Substitutions in a minibinder against ribosomal protein uL18

The target was bacterial uL18, a protein of the large ribosomal subunit; the sequence used may cover only one domain. The site lay across its β-strands and took in neighbouring loops and helices.

Target sequence: MSKTAQKSVLRERRKKRIRKKIGGGTSERPRLSVFRSDMHVYAQVIDDLNGVTLASVSSFERGNHRRANVEVCQELGKTLAERCKAKNIGAVVFDKNGFAYHGRVKALADGARDGGLQF

Starting binder, 74 residues: NEEIERAIRRLADAAKGKPDKPQREQFRIVRREVDRLDLDLSDREKDDIAMAVFALMAGEAVEETERRAAEAAQ

Predicted complex (target, then binder):
């Protein structure tokens, strides 16, 4: 078996695992996905079934913030909840993308809950 | 830096065709493209560029969704 045929089989297996791991975000309960780096954080609310992003926030929206701290992340969470409410989204599935649930990730989730999102 | 900002826009445009992947897989794809820019940047700087690309893509996707919702609400 050639290396080309082997790579094709491995790619197909990887695609199947990825599709099965895509979160359960739906139109009625979309996925709140949080991602961060050392200096920044962003979050999206995604309808995985339709492949659309319904709302988002990021620390880049705050203009001159160099580092997203806990307070900034709480504010971003509240802002995200407001944007969700404007679109009649009240409940989400939280996806922390493998990040530990503390610090800035937790702050964003707390802010979103304070803003009225259920998860 | 204008060169980095142009790279961010170009990468965001190039990545638009892959919306069905999980967020961390999409991040890895964008981060790999940042590595290919052959810029003398640290890993932290490259991660921040990839984050900026994702933030730009997410904002544009929301704007498109909002345009469709506004049209439907007329």
């Amino acid at each position: 078996m050639s290396k080309t045929a082997q790579k094709s089989v491995l790619r197909e297996r990887r695609k199947k695992r990825i599709r099965k791991k895509i979160g359960g975000g739906t139109s009625e309960r979309p996925r709140l996905s949080v991602f961060r780096s050392d200096m920044h954080v962003y979050a999206q609310v995604i309808d995985d079934l339709n492949g659309v992003t319904l709302a988002s926030v990021s620390s880049f929206e705050r203009g001159n913030h160099r580092r997203a701290n806990v307070e900034v992340c709480q504010e971003l969470g509240k802002t995200l909840a407001e944007r969700c409410k404007a679109k009649n989204i009240g409940a989400v599935v939280f996806d922390k993308n493998g990040f530990a649930y503390h610090g800035r990730v937790k702050a964003l989730a707390d802010g979103a809950r304070d803003g009225g999102l259920q998860f | 830096n204008e060169e980095i900002e142009r790279a961010i826009r170009r990468l965001a445009d190039a990545a638009k065709g892959k919306p069905d992947k999980p967020q961390r897989e999409q991040f890895r794809i964008v981060r790999r493209e940042v590595d290919r820019l052959d810029l003398d940047l640290s890993d932290r700087e490259k991660d921040d560029i990839a984050m900026a690309v994702f933030a730009l893509m997410a904002g544009e996707a929301v704007e498109e969704t909002e345009r469709r919702a506004a049209e439907a609400a007329q």

The binder met the target with its second and third helices. Helix 2 lay against target Phe35, Gln44 and Ile46, while helix 3 ran from the loop around target Met39, past Tyr42 and Phe60, to Thr53 and Lys87. Every structure here was modelled, and every verdict on binding was computed from those models rather than measured. Each round altered the running best and was compared with it.

Round 1. Pro22→Ser + Ala52→Arg changed a binder loop residue with no steady target contact and a helix 3 alanine that rested on target Phe60. The variant was predicted to bind much more tightly and became the running best. Arg52 still lay against Phe60, Ser22 stayed off the target, and binder Ala61 gained contact with target Thr53. The long arginine side chain may have covered the aromatic ring better, though the loop change could also have contributed.

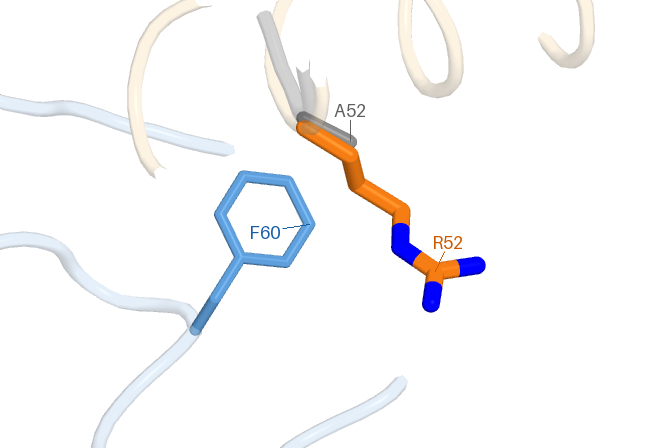
Ala52→Arg beside target Phe60, with the old side chain in gray, the new one in orange and the target residue in blue. Dashes in these pictures mark polar contacts in a single prediction; the description keeps to bonds found in a majority of the models.

Round 2. Met51→Val shortened a helix 3 side chain nestled among target Phe35, Arg36, Ser37, His40, Val41, Tyr42 and Phe60. The substitution was expected to hurt and was dropped. Valine no longer reached Phe35, Val41 or Phe60. Despite new contacts elsewhere on the helix, a short, branched side chain probably left this pocket underfilled.

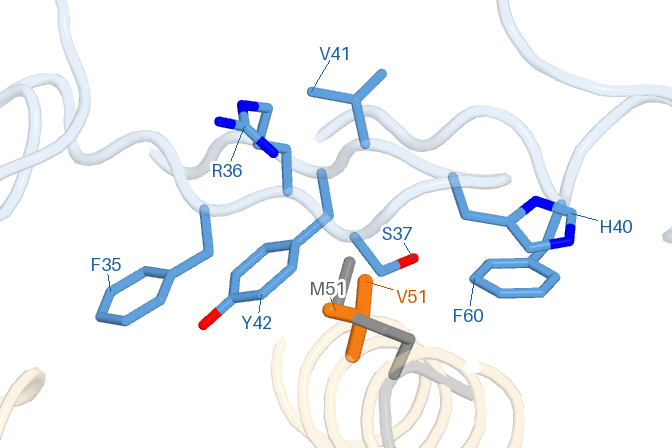
Met51→Val among target Phe35, Arg36, Ser37, His40, Val41, Tyr42 and Phe60.

Round 3. Ala55→Leu + Val62→Ala altered helix 3, where the alanine had touched target Phe60 and the valine had covered target Thr53, Leu54 and Ala55. The pair was predicted to be very harmful and was not kept. The binder could no longer be placed reliably on the target. Crowding at Phe60 and lost packing along the strand were both plausible causes.

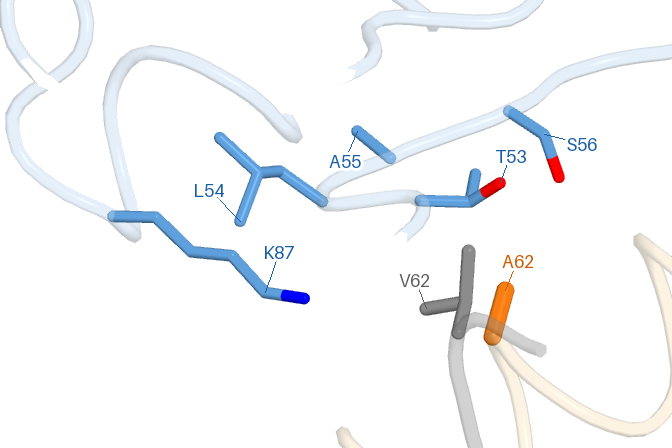
Val62→Ala with target Thr53, Leu54, Ala55, Ser56 and Lys87.

Round 4. Met51→Gln replaced the methionine in the pocket lined by target Phe35, Tyr42 and Phe60. This variant was predicted to bind much more weakly, and the running best stood. No trustworthy bound arrangement emerged. Glutamine is close to methionine in length, which suggested that the cost lay in burying a polar amide among aromatic rings.

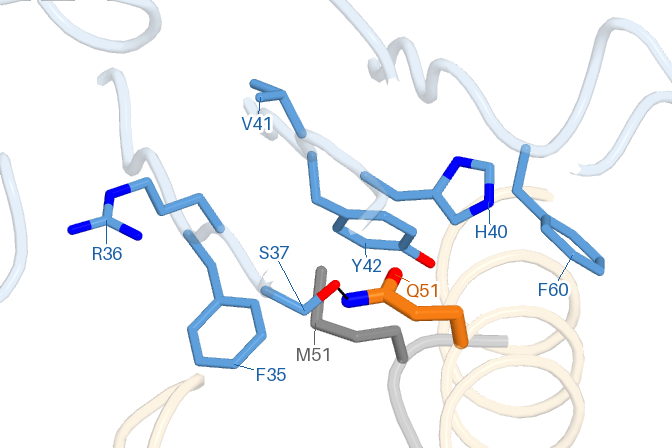
Met51→Gln among target Phe35, Arg36, Ser37, His40, Val41, Tyr42 and Phe60.

Round 5. Leu11→Ile changed a helix 1 residue that made no lasting contact with the target. It was predicted to be harmful, so leucine stayed. Isoleucine also sat away from the interface, but binder Met51 lost contact with target His40. The effect was presumably indirect, perhaps because a β-branched side chain altered the packing of the binder's own helices.

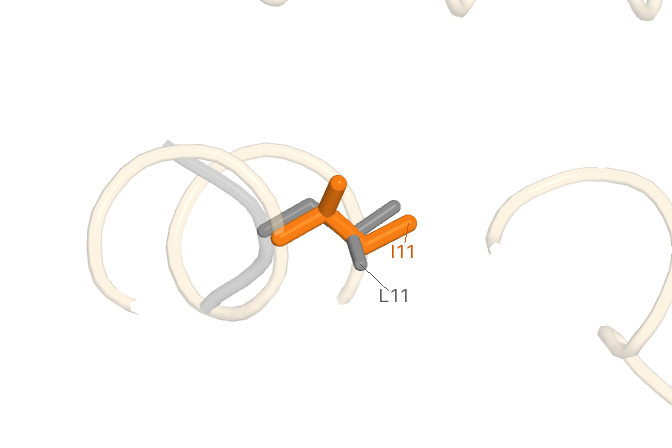
Leu11→Ile, with no target residue near enough to be drawn.

Round 6. Arg44→Ser + Met51→His replaced a helix 3 arginine that leaned on target Met39, along with the methionine in the aromatic pocket. Together they were expected to hurt greatly, and neither was kept. The modelled complex was too uncertain for contacts to be read. A rigid, polar histidine probably suited the pocket poorly, although the loss of arginine could have shared the blame.

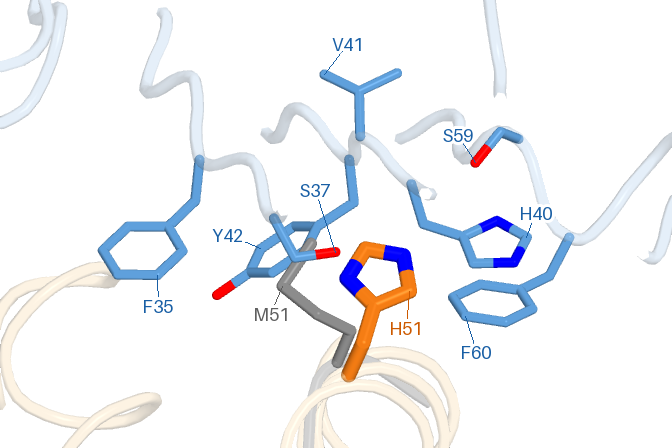
Met51→His, laid onto the earlier design's pose, with target Phe35, Ser37, His40, Val41, Tyr42, Ser59 and Phe60.

Round 7. Arg24→Thr removed a helix 2 side chain that lay on target Phe35 and Phe99 and hydrogen-bonded to the backbone of Asn97. Predicted binding was weaker, and arginine was retained. Threonine only grazed Phe35 and Asn97. In this version of the binder, the lost reach toward Asn97 and Phe99 may have mattered.

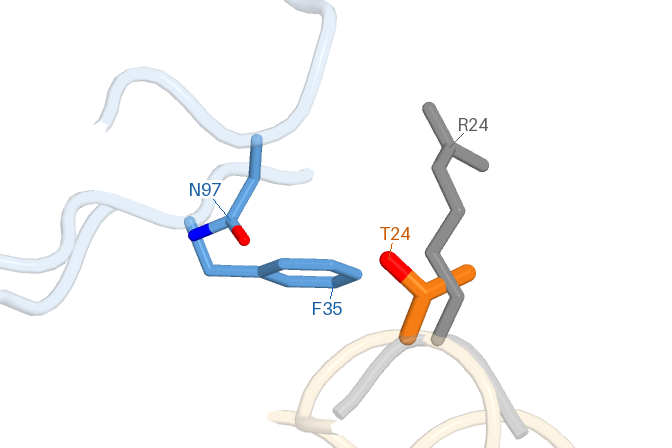
Arg24→Thr near target Phe35 and Asn97, with the old binder laid onto the new pose.

Round 8. Asp48→Thr changed a helix 3 residue that rested against target Met39. The substitution was predicted to be harmless but brought no gain, so the running best was unchanged. Threonine touched target Phe60 instead. One modest contact seemed to have been traded for another, with little depending on the negative charge.

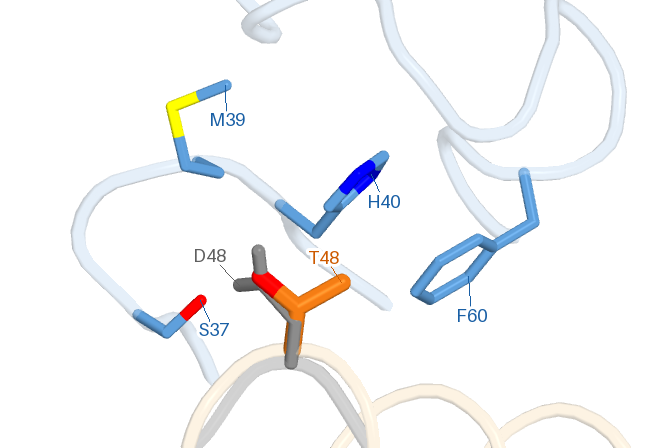
Asp48→Thr with target Ser37, Met39, His40 and Phe60.

Round 9. Gln23→Gly + Ala58→Met altered a helix 2 glutamine hydrogen-bonded to target Ser33 and a helix 3 alanine set against target Gln44. The variant was predicted to bind far more weakly and was discarded. It found no well-defined position on the target. Glycine may have removed a polar anchor and loosened its helix, or methionine may have been too large for the alanine's space.

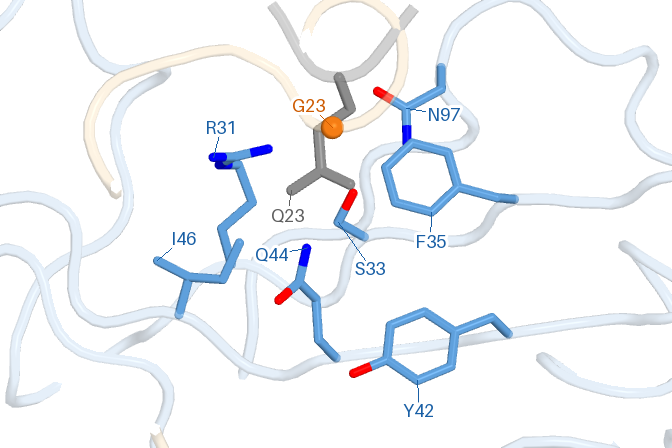
Gln23→Gly with target Arg31, Ser33, Phe35, Tyr42, Gln44, Ile46 and Asn97.

Round 10. Arg24→His + Phe27→Trp changed two helix 2 residues that lay on target Phe35, the arginine also reaching Asn97 and Phe99. The pair was expected to hurt and was not carried forward. Both new rings met Phe35, and histidine kept the bond to the Asn97 backbone but did not reach Phe99. That loss or the bulk of tryptophan could have been responsible.

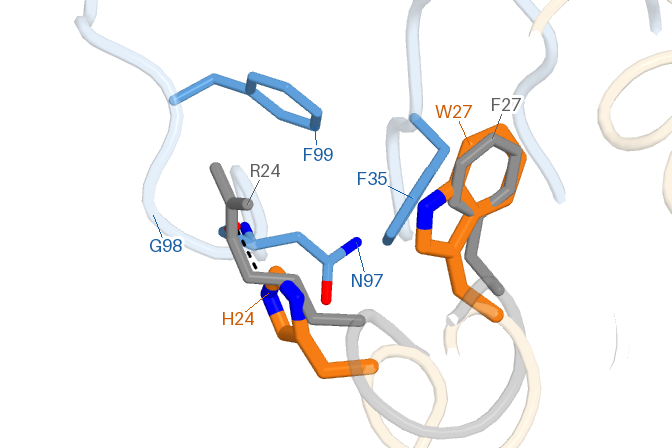
Arg24→His + Phe27→Trp with target Phe35, Asn97, Gly98 and Phe99.

Round 11. Phe54→Val trimmed a helix 3 residue that sat against target Tyr42. It was predicted to be helpful and joined the running best. Valine kept the Tyr42 contact, while binder Gln23 gained packing against target Ser33 and Tyr42 and a hydrogen bond to the backbone of Val34. Binder Ala61 lost touch with target Thr53. Removing the large ring may have let helix 2 settle closer to the strands.

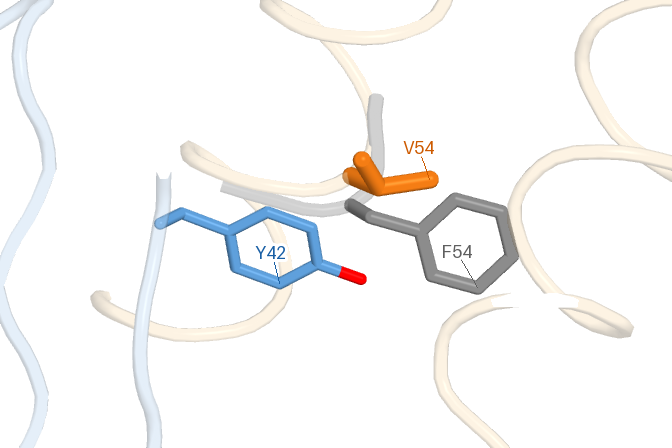
Phe54→Val beside target Tyr42.

Round 12. Asp20→Pro + Gln23→Glu changed a loop residue with no stable target contact and the glutamine that by then hydrogen-bonded to target Ser33, Asn97 and the backbones of Val34 and Tyr42. The variant was predicted to bind more tightly, and both substitutions were carried forward. Glu23 kept the Ser33 bond, gave up the others and formed a salt bridge with target Arg31, despite the like charge of target Asp95 nearby. Pro20 stayed off the target, and binder Ala61 regained target Thr53. The salt bridge, a stiffer loop or both could have explained the gain.

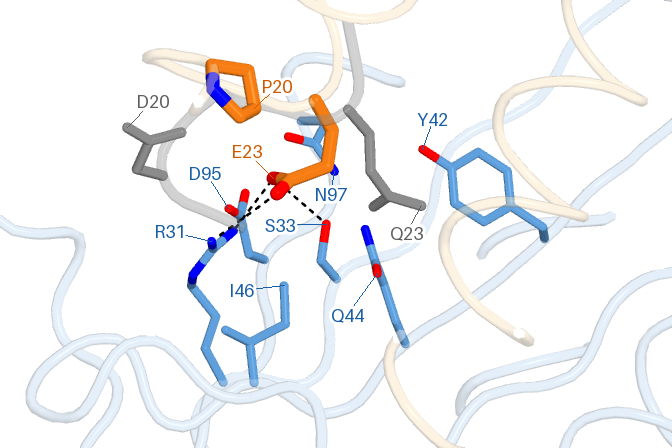
Asp20→Pro + Gln23→Glu with target Arg31, Ser33, Tyr42, Gln44, Ile46, Asp95 and Asn97.

Round 13. Phe27→Leu took away the helix 2 ring that met target Phe35. This was expected to hurt, and phenylalanine stayed. Leucine still touched Phe35, and binder Glu23 and Asp48 gained contacts, but binder Arg44, Met51 and Ala58 lost target Met39, His40 and Tyr42, respectively. A phenyl ring may have had the best size and shape to keep both helices seated.

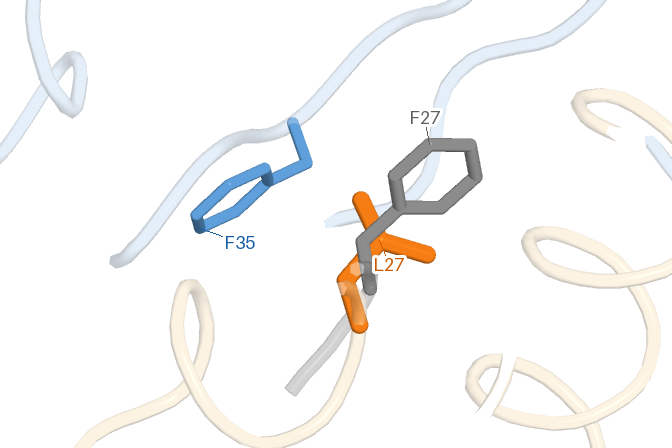
Phe27→Leu beside target Phe35.

Round 14. Arg24→Glu + Val54→Leu replaced an arginine that now touched only target Phe35 and a valine lying on target Tyr42. Predicted binding was about the same, and the running best was kept. Glu24 merely brushed Phe35, whereas the new leucine reached both Phe35 and Tyr42. Either both substitutions were tolerated, or a gain at one position offset a loss at the other.

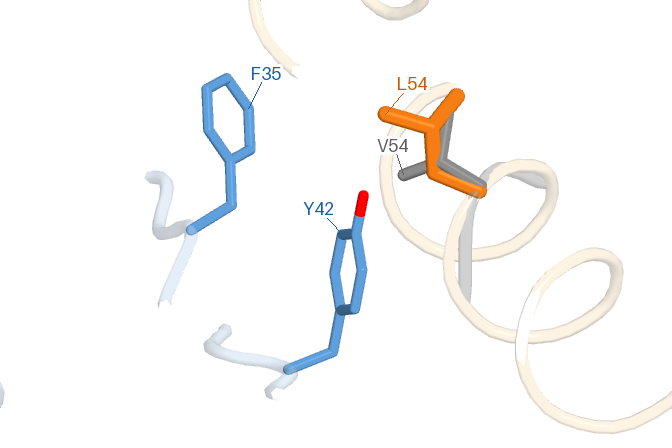
Val54→Leu with target Phe35 and Tyr42.

Round 15. Arg24→Tyr + Thr65→Phe changed the arginine on target Phe35 and a helix 3 threonine hydrogen-bonded to the backbone of target Thr53. The combination was predicted to be very harmful and was dropped. Tyrosine stayed on Phe35, and phenylalanine traded the hydrogen bond for packing against target Val52 and Leu54. Binder Ala58 and Ala61 lost target Tyr42 and Thr53, so the ring at position 65 may have levered helix 3 away, though tyrosine's share was unknown.

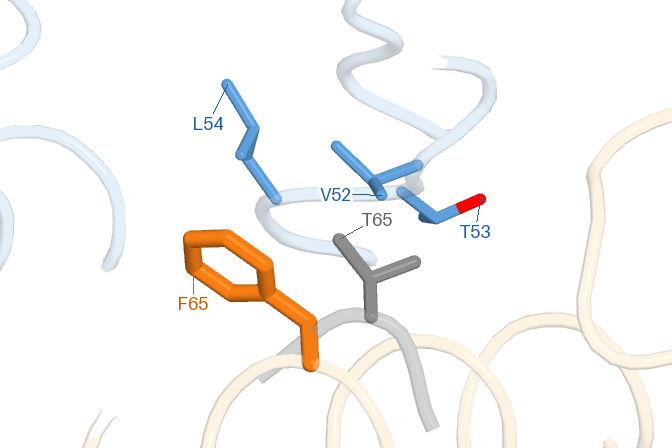
Thr65→Phe with target Val52, Thr53 and Leu54.

Round 16. Thr65→Ser removed a methyl group from the residue bonded to the target Thr53 backbone. It was expected to make little difference and was not adopted. Serine only skimmed target Val52 and Thr53, which suggested that a steady hydrogen bond here was dispensable.

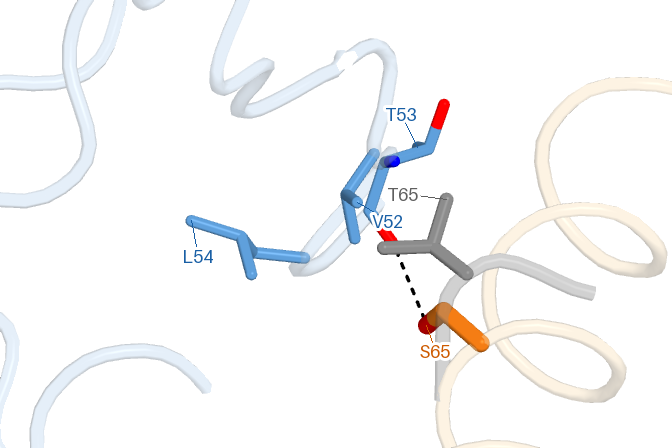
Thr65→Ser with target Val52, Thr53 and Leu54.

Round 17. Glu23→Met + Arg52→Val replaced the glutamate paired with target Arg31 and Ser33 and the arginine lying along target Phe60 and Asn64. Much weaker binding was predicted, so both charged residues stayed. The model gave no dependable placement for the binder. Methionine could not form the salt bridge and valine lacked arginine's reach; either loss might have been decisive.

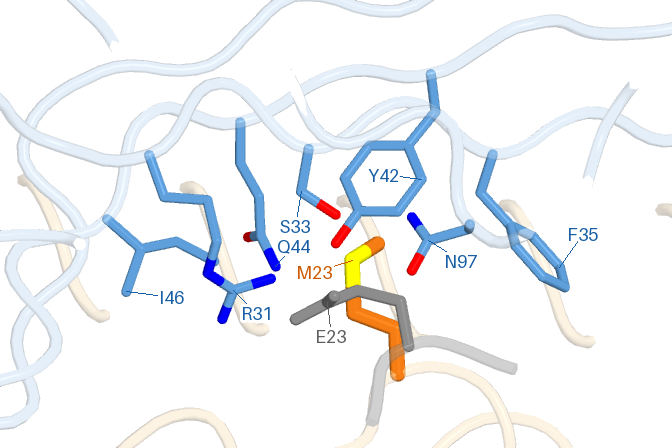
Glu23→Met with target Arg31, Ser33, Phe35, Tyr42, Gln44, Ile46 and Asn97.

Round 18. Arg24→Lys + Ala61→Ile altered the arginine on target Phe35 and a helix 3 alanine against target Thr53. The pair was expected to hurt and was not kept. Lysine held the Phe35 contact, and isoleucine touched target Val52 as well as Thr53. Binder Thr65 lost its hydrogen bond, and binder Arg44 came near the like charge of target Arg67. Added bulk may have shifted helix 3, but a cost from lysine could not be excluded.

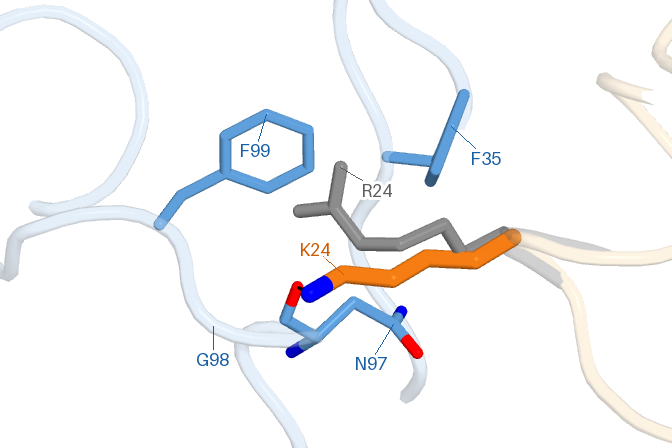
Arg24→Lys with target Phe35, Asn97, Gly98 and Phe99.

The best design overall was the variant from round 12, which carried Asp20→Pro + Pro22→Ser + Gln23→Glu + Ala52→Arg + Phe54→Val. It was predicted to bind much more tightly than the starting binder, and its interface was modelled with confidence.

Final binder: NEEIERAIRRLADAAKGKPPKSEREQFRIVRREVDRLDLDLSDREKDDIAMRVVALMAGEAVEETERRAAEAAQ

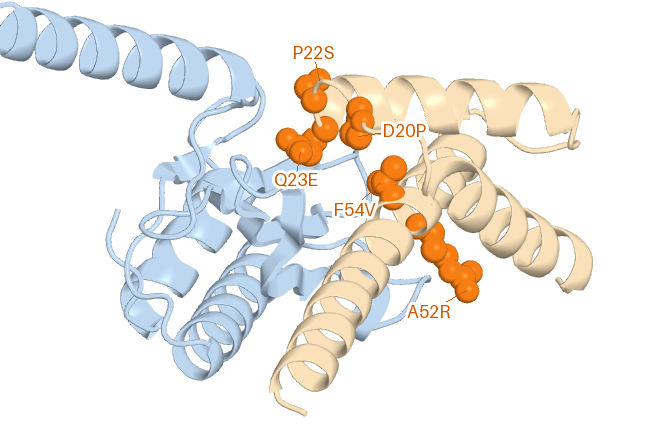
The whole final complex, with the target in pale blue, the binder in pale orange and the side chains that differ from the start as orange spheres.

For this target, the predictions favored a long, flexible, nonpolar side chain at binder position 51, where methionine filled the pocket between target Phe35, Tyr42 and Phe60. Around it they favored phenylalanine at 27 against target Phe35, and a medium-sized aliphatic residue at 54 against target Tyr42. They also favored arginine at 52 along target Phe60 and Asn64, and glutamate at 23 facing target Arg31 and Ser33, although neither was tested alone. Farther along helix 3, the best design held binder Ala55, Ala58, Ala61 and Val62 close to the target, and binder Glu66 formed a salt bridge with target Lys87 that no round probed. Binder position 48 accepted threonine, and position 65 accepted serine.

The predictions argued against short or polar residues at binder position 51, leucine at 27, threonine in place of Arg24, and isoleucine at 11, even though that position lay outside the interface. Every variant that added bulk at binder position 55, 58, 61 or 65 was also predicted to bind more weakly. Each of those carried a second substitution, but together they suggested keeping that face of helix 3 small enough to lie flat on the target.